Side-chain edits to a nanobody directed at VapD

The starting design was a 117-residue nanobody (VHH), modelled against a helix and neighbouring strands of the endoribonuclease VapD from Nostocales. All structures and outcomes here were computed, and real binding may differ.

Target sequence: MYAISFDMDIESLKQSYGDPYNNAYGEIKKVLSSHGFTRQQGSVYFGNESVNAVTCVLAVQDLSRRLPWFPVSVRDIRMLRIEENNDLLPAVQANLPNP

Starting nanobody: QVQLVESGGGLVQAGDSLRLSCAASGRTDDLIELGWFRQAPGKERERVASIDVRDDSTDYADSVKGRFTISRDNAKRTLYLQMNTLKPEDTAVYYCAALNYRTDLYWGQGTQVTVSS

Folding the sequences together gives this model.
């Protein structure tokens, strides 16, 4: 499974996108959703079963093409290959005695 | 710095088989993923099959699972797509793709596959 994680430069986003700059994240979500990504937390998006490394690159290129403010405002963007995605809520909620 | 050349396309009847080849040249030692994409007239390019260079895991579009097989021969620097039980909806230009660890994406010129009923 692949994920995309990004970080926006807020000052650059205010200058290039404008205010309220939070609306920019909705536009990013719309583009990434069209490429099979679903937002998990903040600016972390998980790809579905049809997403691979090539399609991650294509999705990011589409962000740059469709959102002219994105290239000048993004501080960092990563493609992550995830071997395992395990739910840790059971560990948080565990009521087991420590050995 | 990577050149990709597809071959093996053609006109076939429904139910026939074809094998596509993609010869890679140039700097191929830093590739992380290889794949086949296709584009039918009036449609967007879609993923058909991919192979992860690091662990050889493969992935297929639902529409081709069980009919198509991706493979590679490292000694020949060649990627293959074996296409069995071809259907008219498989008609498209087929493209080889390669991605390196710096996220440089390379495409071949494409090879036409036409499946008549």
């Amino acid at each position: 499974m692949y994920a995309i994680s990004f970080d926006m430069d807020i000052e650059s986003l205010k200058q290039s996108y404008g205010d309220p700059y939070n609306n920019a994240y909705g536009e990013i979500k719309k583009v990434l959703s069209s490429h099979g990504f679903t937002r998990q937390q903040g600016s972390v998006y998980f790809g579905n079963e049809s997403v691979n490394a090539v399609t991650c690159v294509l999705a990011v290129q589409d962000l740059s093409r469709r959102l002219p403010w994105f290239p000048v405002s993004v501080r960092d963007i990563r493609m992550l290959r995830i071997e395992e995605n395990n739910d840790l809520l059971p560990a948080v909620q565990a009521n087991l005695p420590n050995p | 710095q990577v050149q990709l050349v597809e071959s093996g396309g053609g006109l076939v009847q429904a139910g026939d088989s074809l094998r596509l080849s993609c010869a890679a040249s140039g700097r191929t030692d830093d590739l992380i993923e290889l794949g086949w994409f296709r584009q039918a007239p009036g449609k967007e390019r879609e993923r058909v099959a991919s192979i992860d260079v690091r662990d050889d895991s493969t992935d297929y579009a639902d529409s081709v699972k069980g009919r198509f097989t991706i493979s590679r021969d490292n000694a020949k620097r060649t990627l293959y797509l074996q296409m069995n039980t071809l259907k008219p909806e498989d008609t498209a230009v087929y493209y080889c793709a390669a991605l390196n660890y710096r996220t440089d994406l390379y495409w071949g010129q494409g090879t036409q596959v036409t499946v008549s009923s």

Numbering runs sequentially along each chain, not by an antibody scheme. The binder's L99, T103 and L105 (CDR3), with framework F37 and W107, covered the target's largely nonpolar helical face from A53 to L58. Binder E33 (CDR1) hydrogen-bonded to target N52 and the backbone of A53 and V54, while CDR2 reached target N52 and the strand residues Y2 and R81. Each mutant was made from, and compared with, the best design so far, called the incumbent. Edited positions always belong to the binder.

The first mutant combined D52→Y in CDR2 with L105→F in CDR3. D52 had formed a hydrogen bond with target Y2 and a salt bridge with R81, and L105 had rested against target V54, V57 and L58. The predicted verdict was a severely impaired binder, with no reliable placement on the target. Losing the salt bridge or crowding the helix with a ring could each have been responsible.

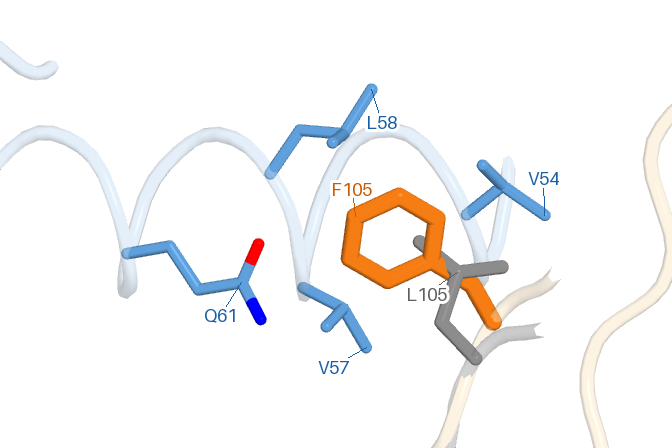
L105→F near target V54, V57, L58 and Q61, with the old side chain gray, the new one orange and target residues blue. In every panel, a dashed line is a polar contact in that particular model; the discussion ignores those that don't recur across predictions.

The next mutant paired R54→Y with L99→P. R54, in CDR2, had hydrogen-bonded to target Y2 near the like-charged R81, and L99 had lain against target A53, V54 and V57. Adding these edits was expected to make binding far weaker, and no dependable complex emerged. Proline may have distorted CDR3, although its effect could not be separated from the tyrosine's.

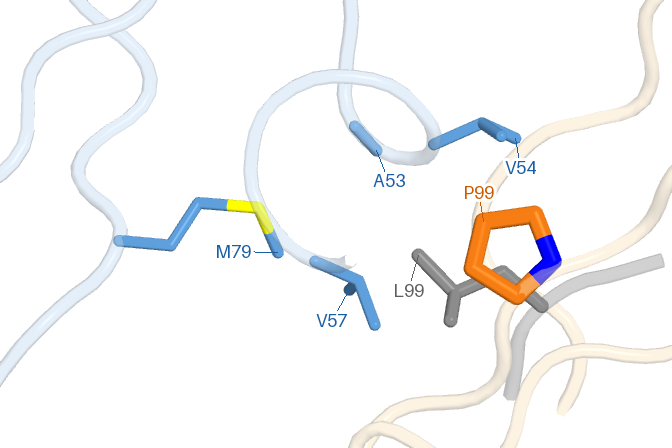
L99→P near target A53, V54, V57 and M79.

L99→M was tested alone, changing the leucine that met target A53, V54 and V57. It produced much weaker predicted binding and left the binder's position uncertain. Since methionine is also nonpolar, its longer, more flexible shape was the likelier problem.

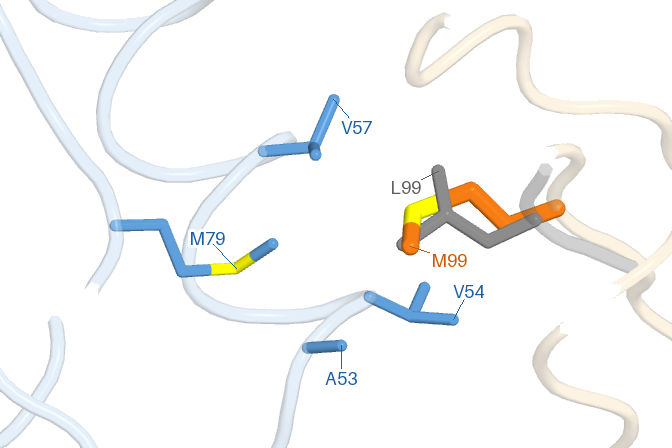
L99→M near target A53, V54, V57 and M79.

I32→M and L105→I came together. I32, in CDR1, had only grazed target M79, while L105 had covered target V54, V57 and L58. Introducing both gave an improvement in predicted binding, and this mutant became the incumbent. M32 now lay against M79, and I105 kept the leucine's partners. Methionine's reach offered a plausible explanation, but neither edit was isolated.

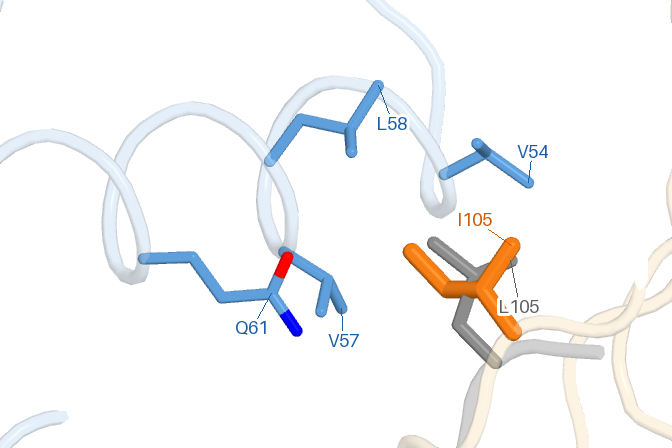
L105→I near target V54, V57, L58 and Q61.

D104→H changed a CDR3 residue that had no persistent contact with the target. Predicted binding after the edit was essentially unchanged, and the incumbent stayed. Histidine also found no lasting partner, suggesting that this side chain lay outside the interface.

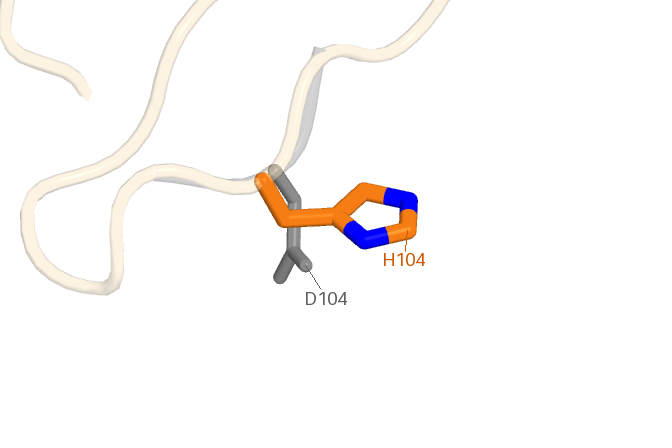
D104→H, with no target residue close enough to be drawn.

Another mutant combined D55→L with L99→K. D55, in CDR2, had formed a salt bridge with target R81 while lying near the like-charged E83; L99 had touched target A53, V54 and V57. With these edits, affinity was expected to fall sharply, and the binder could not be placed with confidence. Removing a salt bridge and bringing a charge to a nonpolar patch were both possible causes.

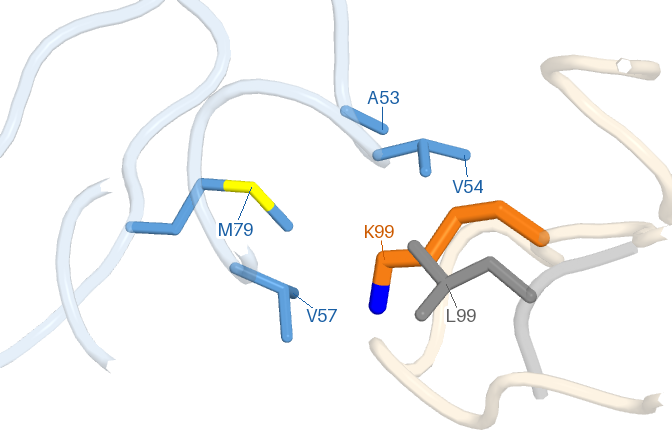
L99→K near target A53, V54, V57 and M79.

D52→H replaced an aspartate that was salt-bridged to target R81. The modelled verdict was an improved binder, which became the incumbent. H52 lay against R81, and binder E33 gained a hydrogen bond to target Y2. A histidine ring can stack against arginine, and this contact, with the added bond, apparently outweighed the lost charge pair.

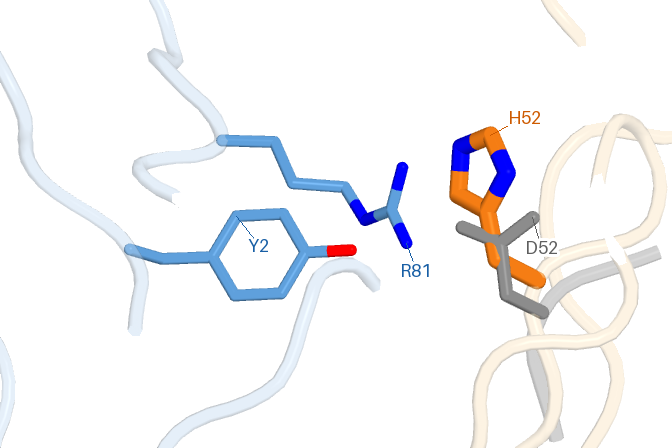
D52→H near target Y2 and R81.

E33→K was paired with S57→R. E33 had touched target N52 and A53 and hydrogen-bonded to Y2, N52 and the backbone of A53 and V54; S57, in CDR2, had hydrogen-bonded to target R81. The pair was predicted to make binding far weaker, with no trustworthy arrangement of the complex. Lysine cannot accept hydrogen bonds as glutamate does, and arginine could have repelled R81, so either edit might have sufficed.

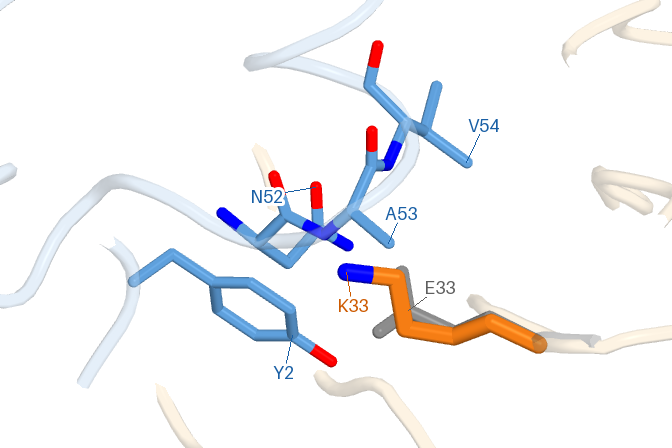
E33→K, laid onto the earlier design's pose, near target Y2, N52, A53 and V54.

I105→M altered the residue covering target V54, V57 and L58. What it produced was weaker modelled binding, and it was not kept. Methionine touched the same residues, so the contacts did not explain the decline. A flexible, unbranched chain may have fitted less snugly.

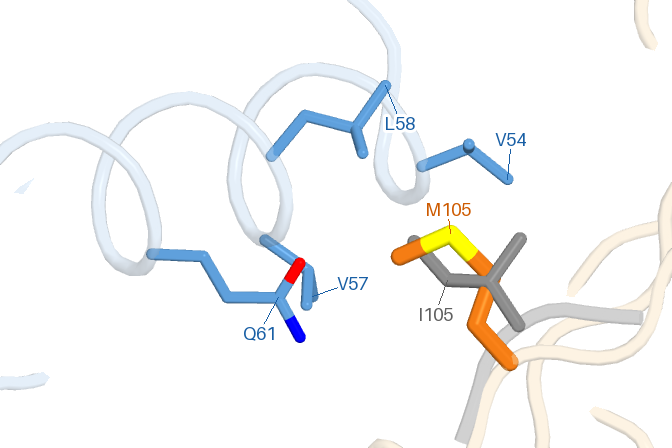
I105→M near target V54, V57, L58 and Q61.

S57→H accompanied L99→R. The serine had hydrogen-bonded to target R81, and the leucine had covered target A53, V54 and V57. Introducing them brought a steep decline in predicted binding and no credible docking position. As with lysine, a long, charged side chain at 99 probably suited the helix poorly, although H57 may have contributed.

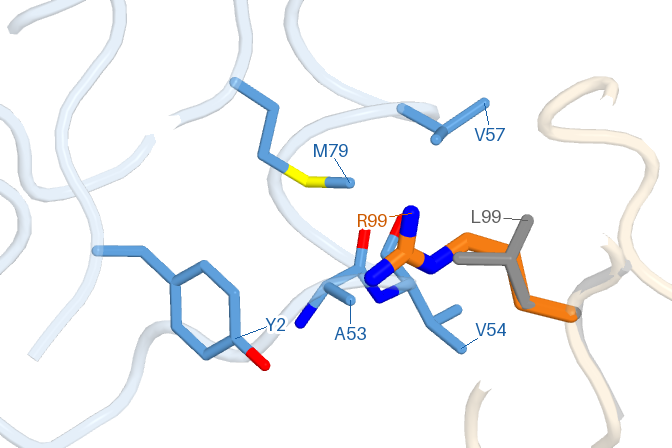
L99→R, laid onto the earlier design's pose, near target Y2, A53, V54, V57 and M79.

The next mutant joined S50→T in CDR2 to the reversion H52→D. Binder S50 had touched target N52, and H52 had lain against target R81. Predicted binding after these edits was reduced, so the incumbent stood. T50 still met N52 and D52 regained its salt bridge, but binder E33 lost its bond to target Y2 and binder W107 lost contact with target V54. This agreed with the earlier preference for histidine, though threonine's share was unknown.

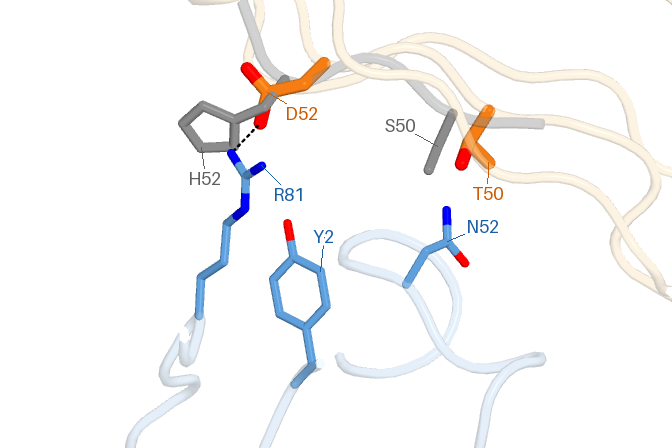
H52→D and S50→T near target Y2, N52 and R81.

E33→R was combined with S57→T. E33 had bonded to target Y2, N52 and the backbone of A53 and V54, and S57 to target R81. Carrying both, the binder was expected to lose much of its affinity, and its placement became unreliable. Threonine retains serine's hydroxyl, which made the charge reversal at 33 the stronger suspect.

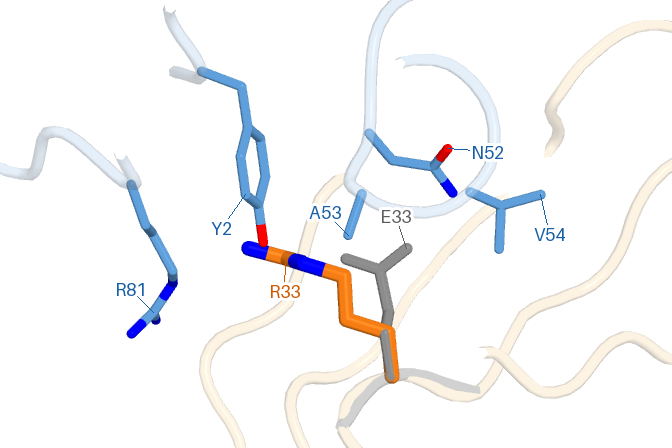
E33→R, laid onto the earlier design's pose, near target Y2, N52, A53, V54 and R81.

L99→I moved the branch point of the side chain facing target A53, V54 and V57. The computed verdict was a roughly equivalent binder, and leucine was retained. Isoleucine kept those contacts, although binder E33 lost its bond to the backbone of target V54. Another compact, branched hydrocarbon apparently served equally well.

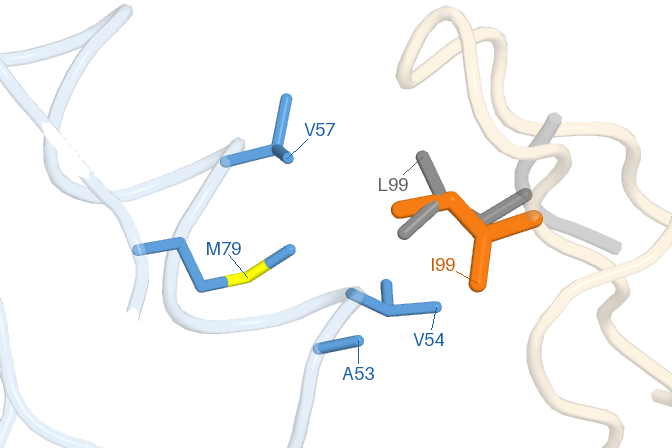
L99→I near target A53, V54, V57 and M79.

L99→V shortened the same side chain beside target A53, V54 and V57. The edit was expected to make binding little different, and the incumbent remained. Valine met A53 and V54 but not V57, and binder E33 again lost its bond to the V54 backbone. Reaching V57 from this position therefore seemed dispensable.

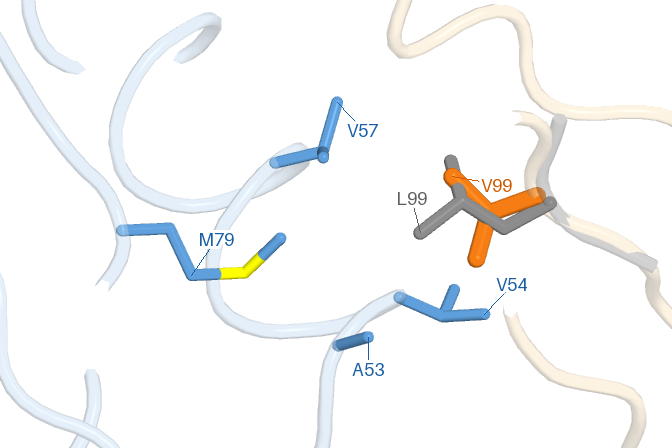
L99→V near target A53, V54, V57 and M79.

S50→F put an aromatic ring in place of the binder serine that touched target N52. The result was tighter predicted binding and a new incumbent. F50 contacted both N52 and V54, and binder F37 gained target L58. Meanwhile, binder E33 lost its bond to target Y2, binder R47 lost contact with target N52, and binder I105 with target V54. Covering the nonpolar V54 with a ring probably more than repaid these losses.

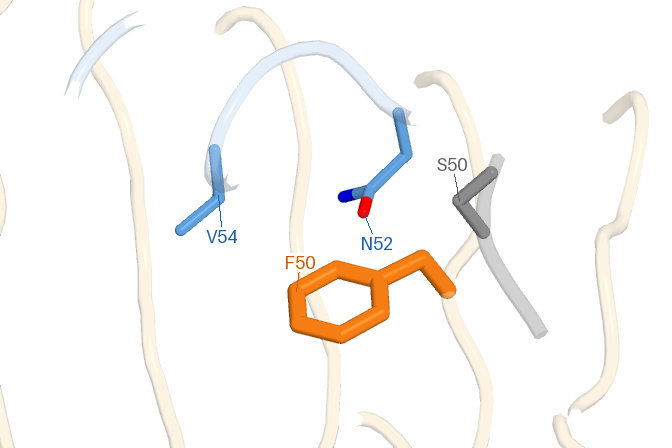
S50→F near target N52 and V54.

I105→V trimmed a residue that now touched target V57 and L58. Introducing it gave no appreciable shift in predicted binding, and isoleucine stayed. Valine kept only V57, perhaps at little cost because binder F37 and W107 also covered target L58.

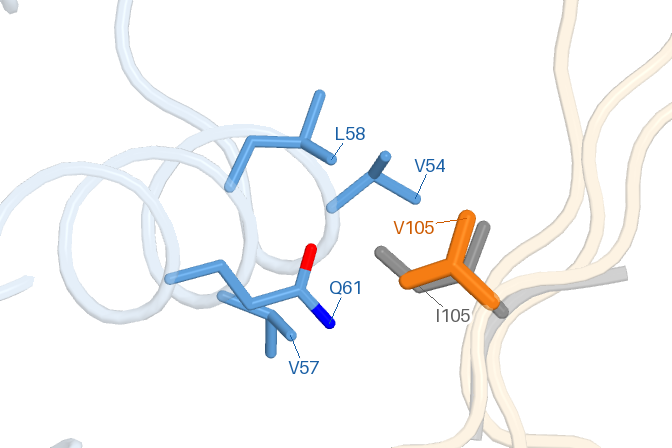
I105→V near target V54, V57, L58 and Q61.

S57→T was then paired with D104→E. S57 had hydrogen-bonded to target R81, while D104 had no steady partner on the target. Predicted binding after the edits was improved, and this mutant became the incumbent. T57 kept the bond to R81, and E104 remained out of contact. Binder D59 took over hydrogen bonding to target N52 from binder E33, which gained contact with target V54, while binder F37 lost target T55. Threonine may have adjusted CDR2, but neither edit could be credited alone. Its tolerance here further implicated E33→R in the earlier loss.

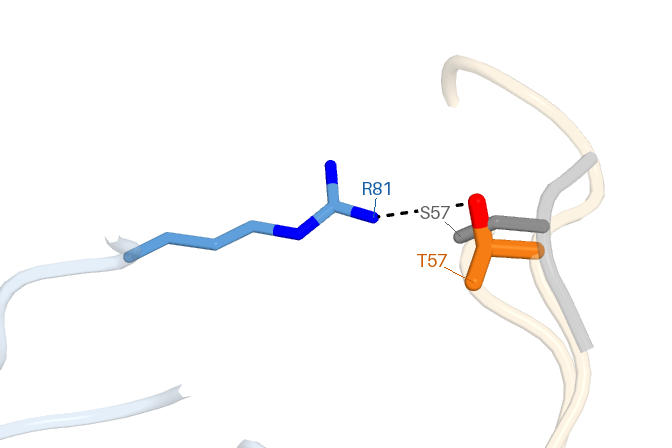
S57→T near target R81.

F50→G came with T103→E. F50 had covered target N52 and V54, and T103, in CDR3, had touched target V57. With both edits, affinity was expected to fall, and they were discarded. G50 only brushed N52, and E103 only skimmed V57 and M79. Binder E33 lost its bonds to the backbone of target A53 and V54. New contacts from binder F37 and R47 to target T55, and from binder I105 to target V54, apparently did not compensate. Removing the ring and placing a charge beside V57 could both have mattered.

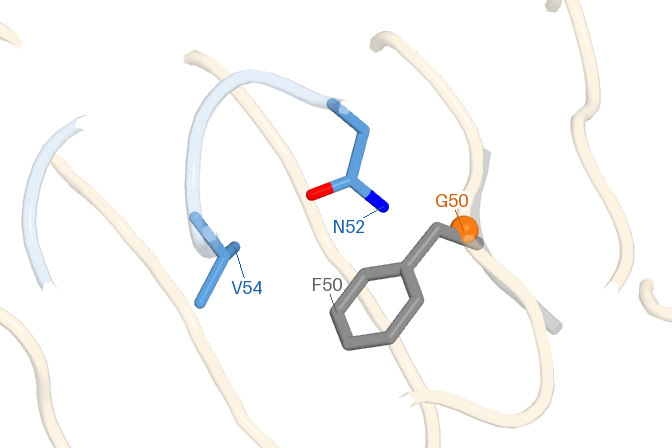
F50→G near target N52 and V54.

L99→T introduced a hydroxyl where leucine had met target A53, V54 and V57. The predicted verdict was an impaired binder, leaving the incumbent in place. T99 touched A53 and V54, and binder F37 regained target T55. The similarly shaped valine had been tolerated with the same partners in an earlier incumbent, so polarity was the likelier cause.

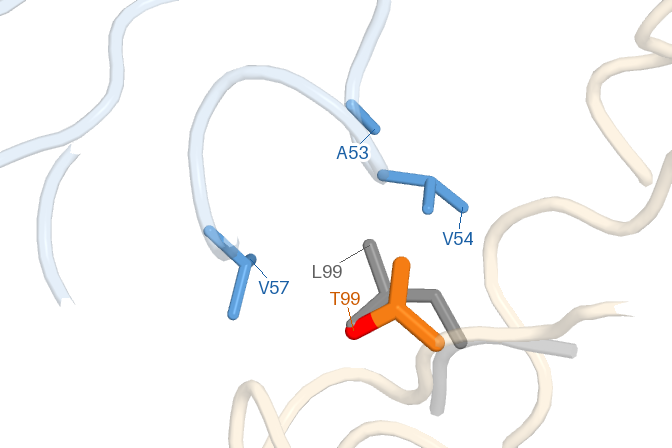
L99→T near target A53, V54 and V57.

The best design overall carried I32→M, S50→F, D52→H, S57→T, D104→E and L105→I. It was predicted to bind far better than the starting nanobody, with a confidently modelled interface.

Final nanobody: QVQLVESGGGLVQAGDSLRLSCAASGRTDDLMELGWFRQAPGKERERVAFIHVRDDTTDYADSVKGRFTISRDNAKRTLYLQMNTLKPEDTAVYYCAALNYRTEIYWGQGTQVTVSS

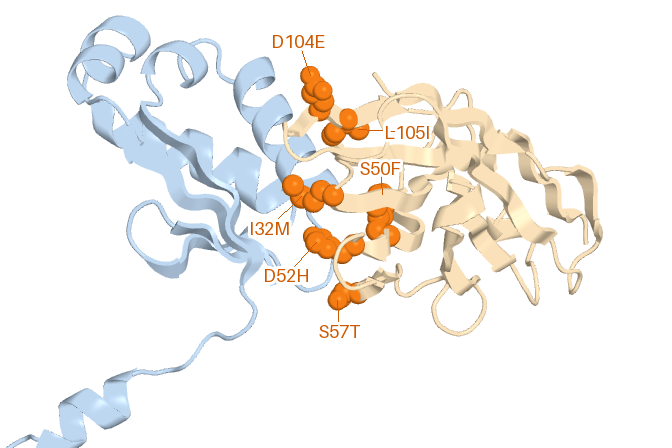
The whole final complex, with the target pale blue, the binder pale orange and side chains that differ from the start as orange spheres.

The predictions favored nonpolar cover for the target's A53, V54, V57 and L58. Binder position 99 suited compact, branched leucine, isoleucine or valine, and 105 suited isoleucine or valine. Phenylalanine at 50 extended this cover alongside binder F37, T103 and W107, while binder M32 reached target M79. Among polar contacts, the favored design kept glutamate at 33 for the backbone of target A53 and V54, with binder R47 bonding to target S50 and binder D59 to target N52. Target R81 was best met by histidine at 52, which both lay against it and hydrogen-bonded to it, together with aspartate at 55 and a small hydroxyl side chain at 57. Binder position 104 made no steady contact.

The predictions argued against methionine at 99 or 105 and threonine at 99. On the less certain evidence of paired edits, they also disfavored proline or positive charge at 99, charge reversal at 33, large side chains at 57, and glycine at 50 combined with glutamate at 103.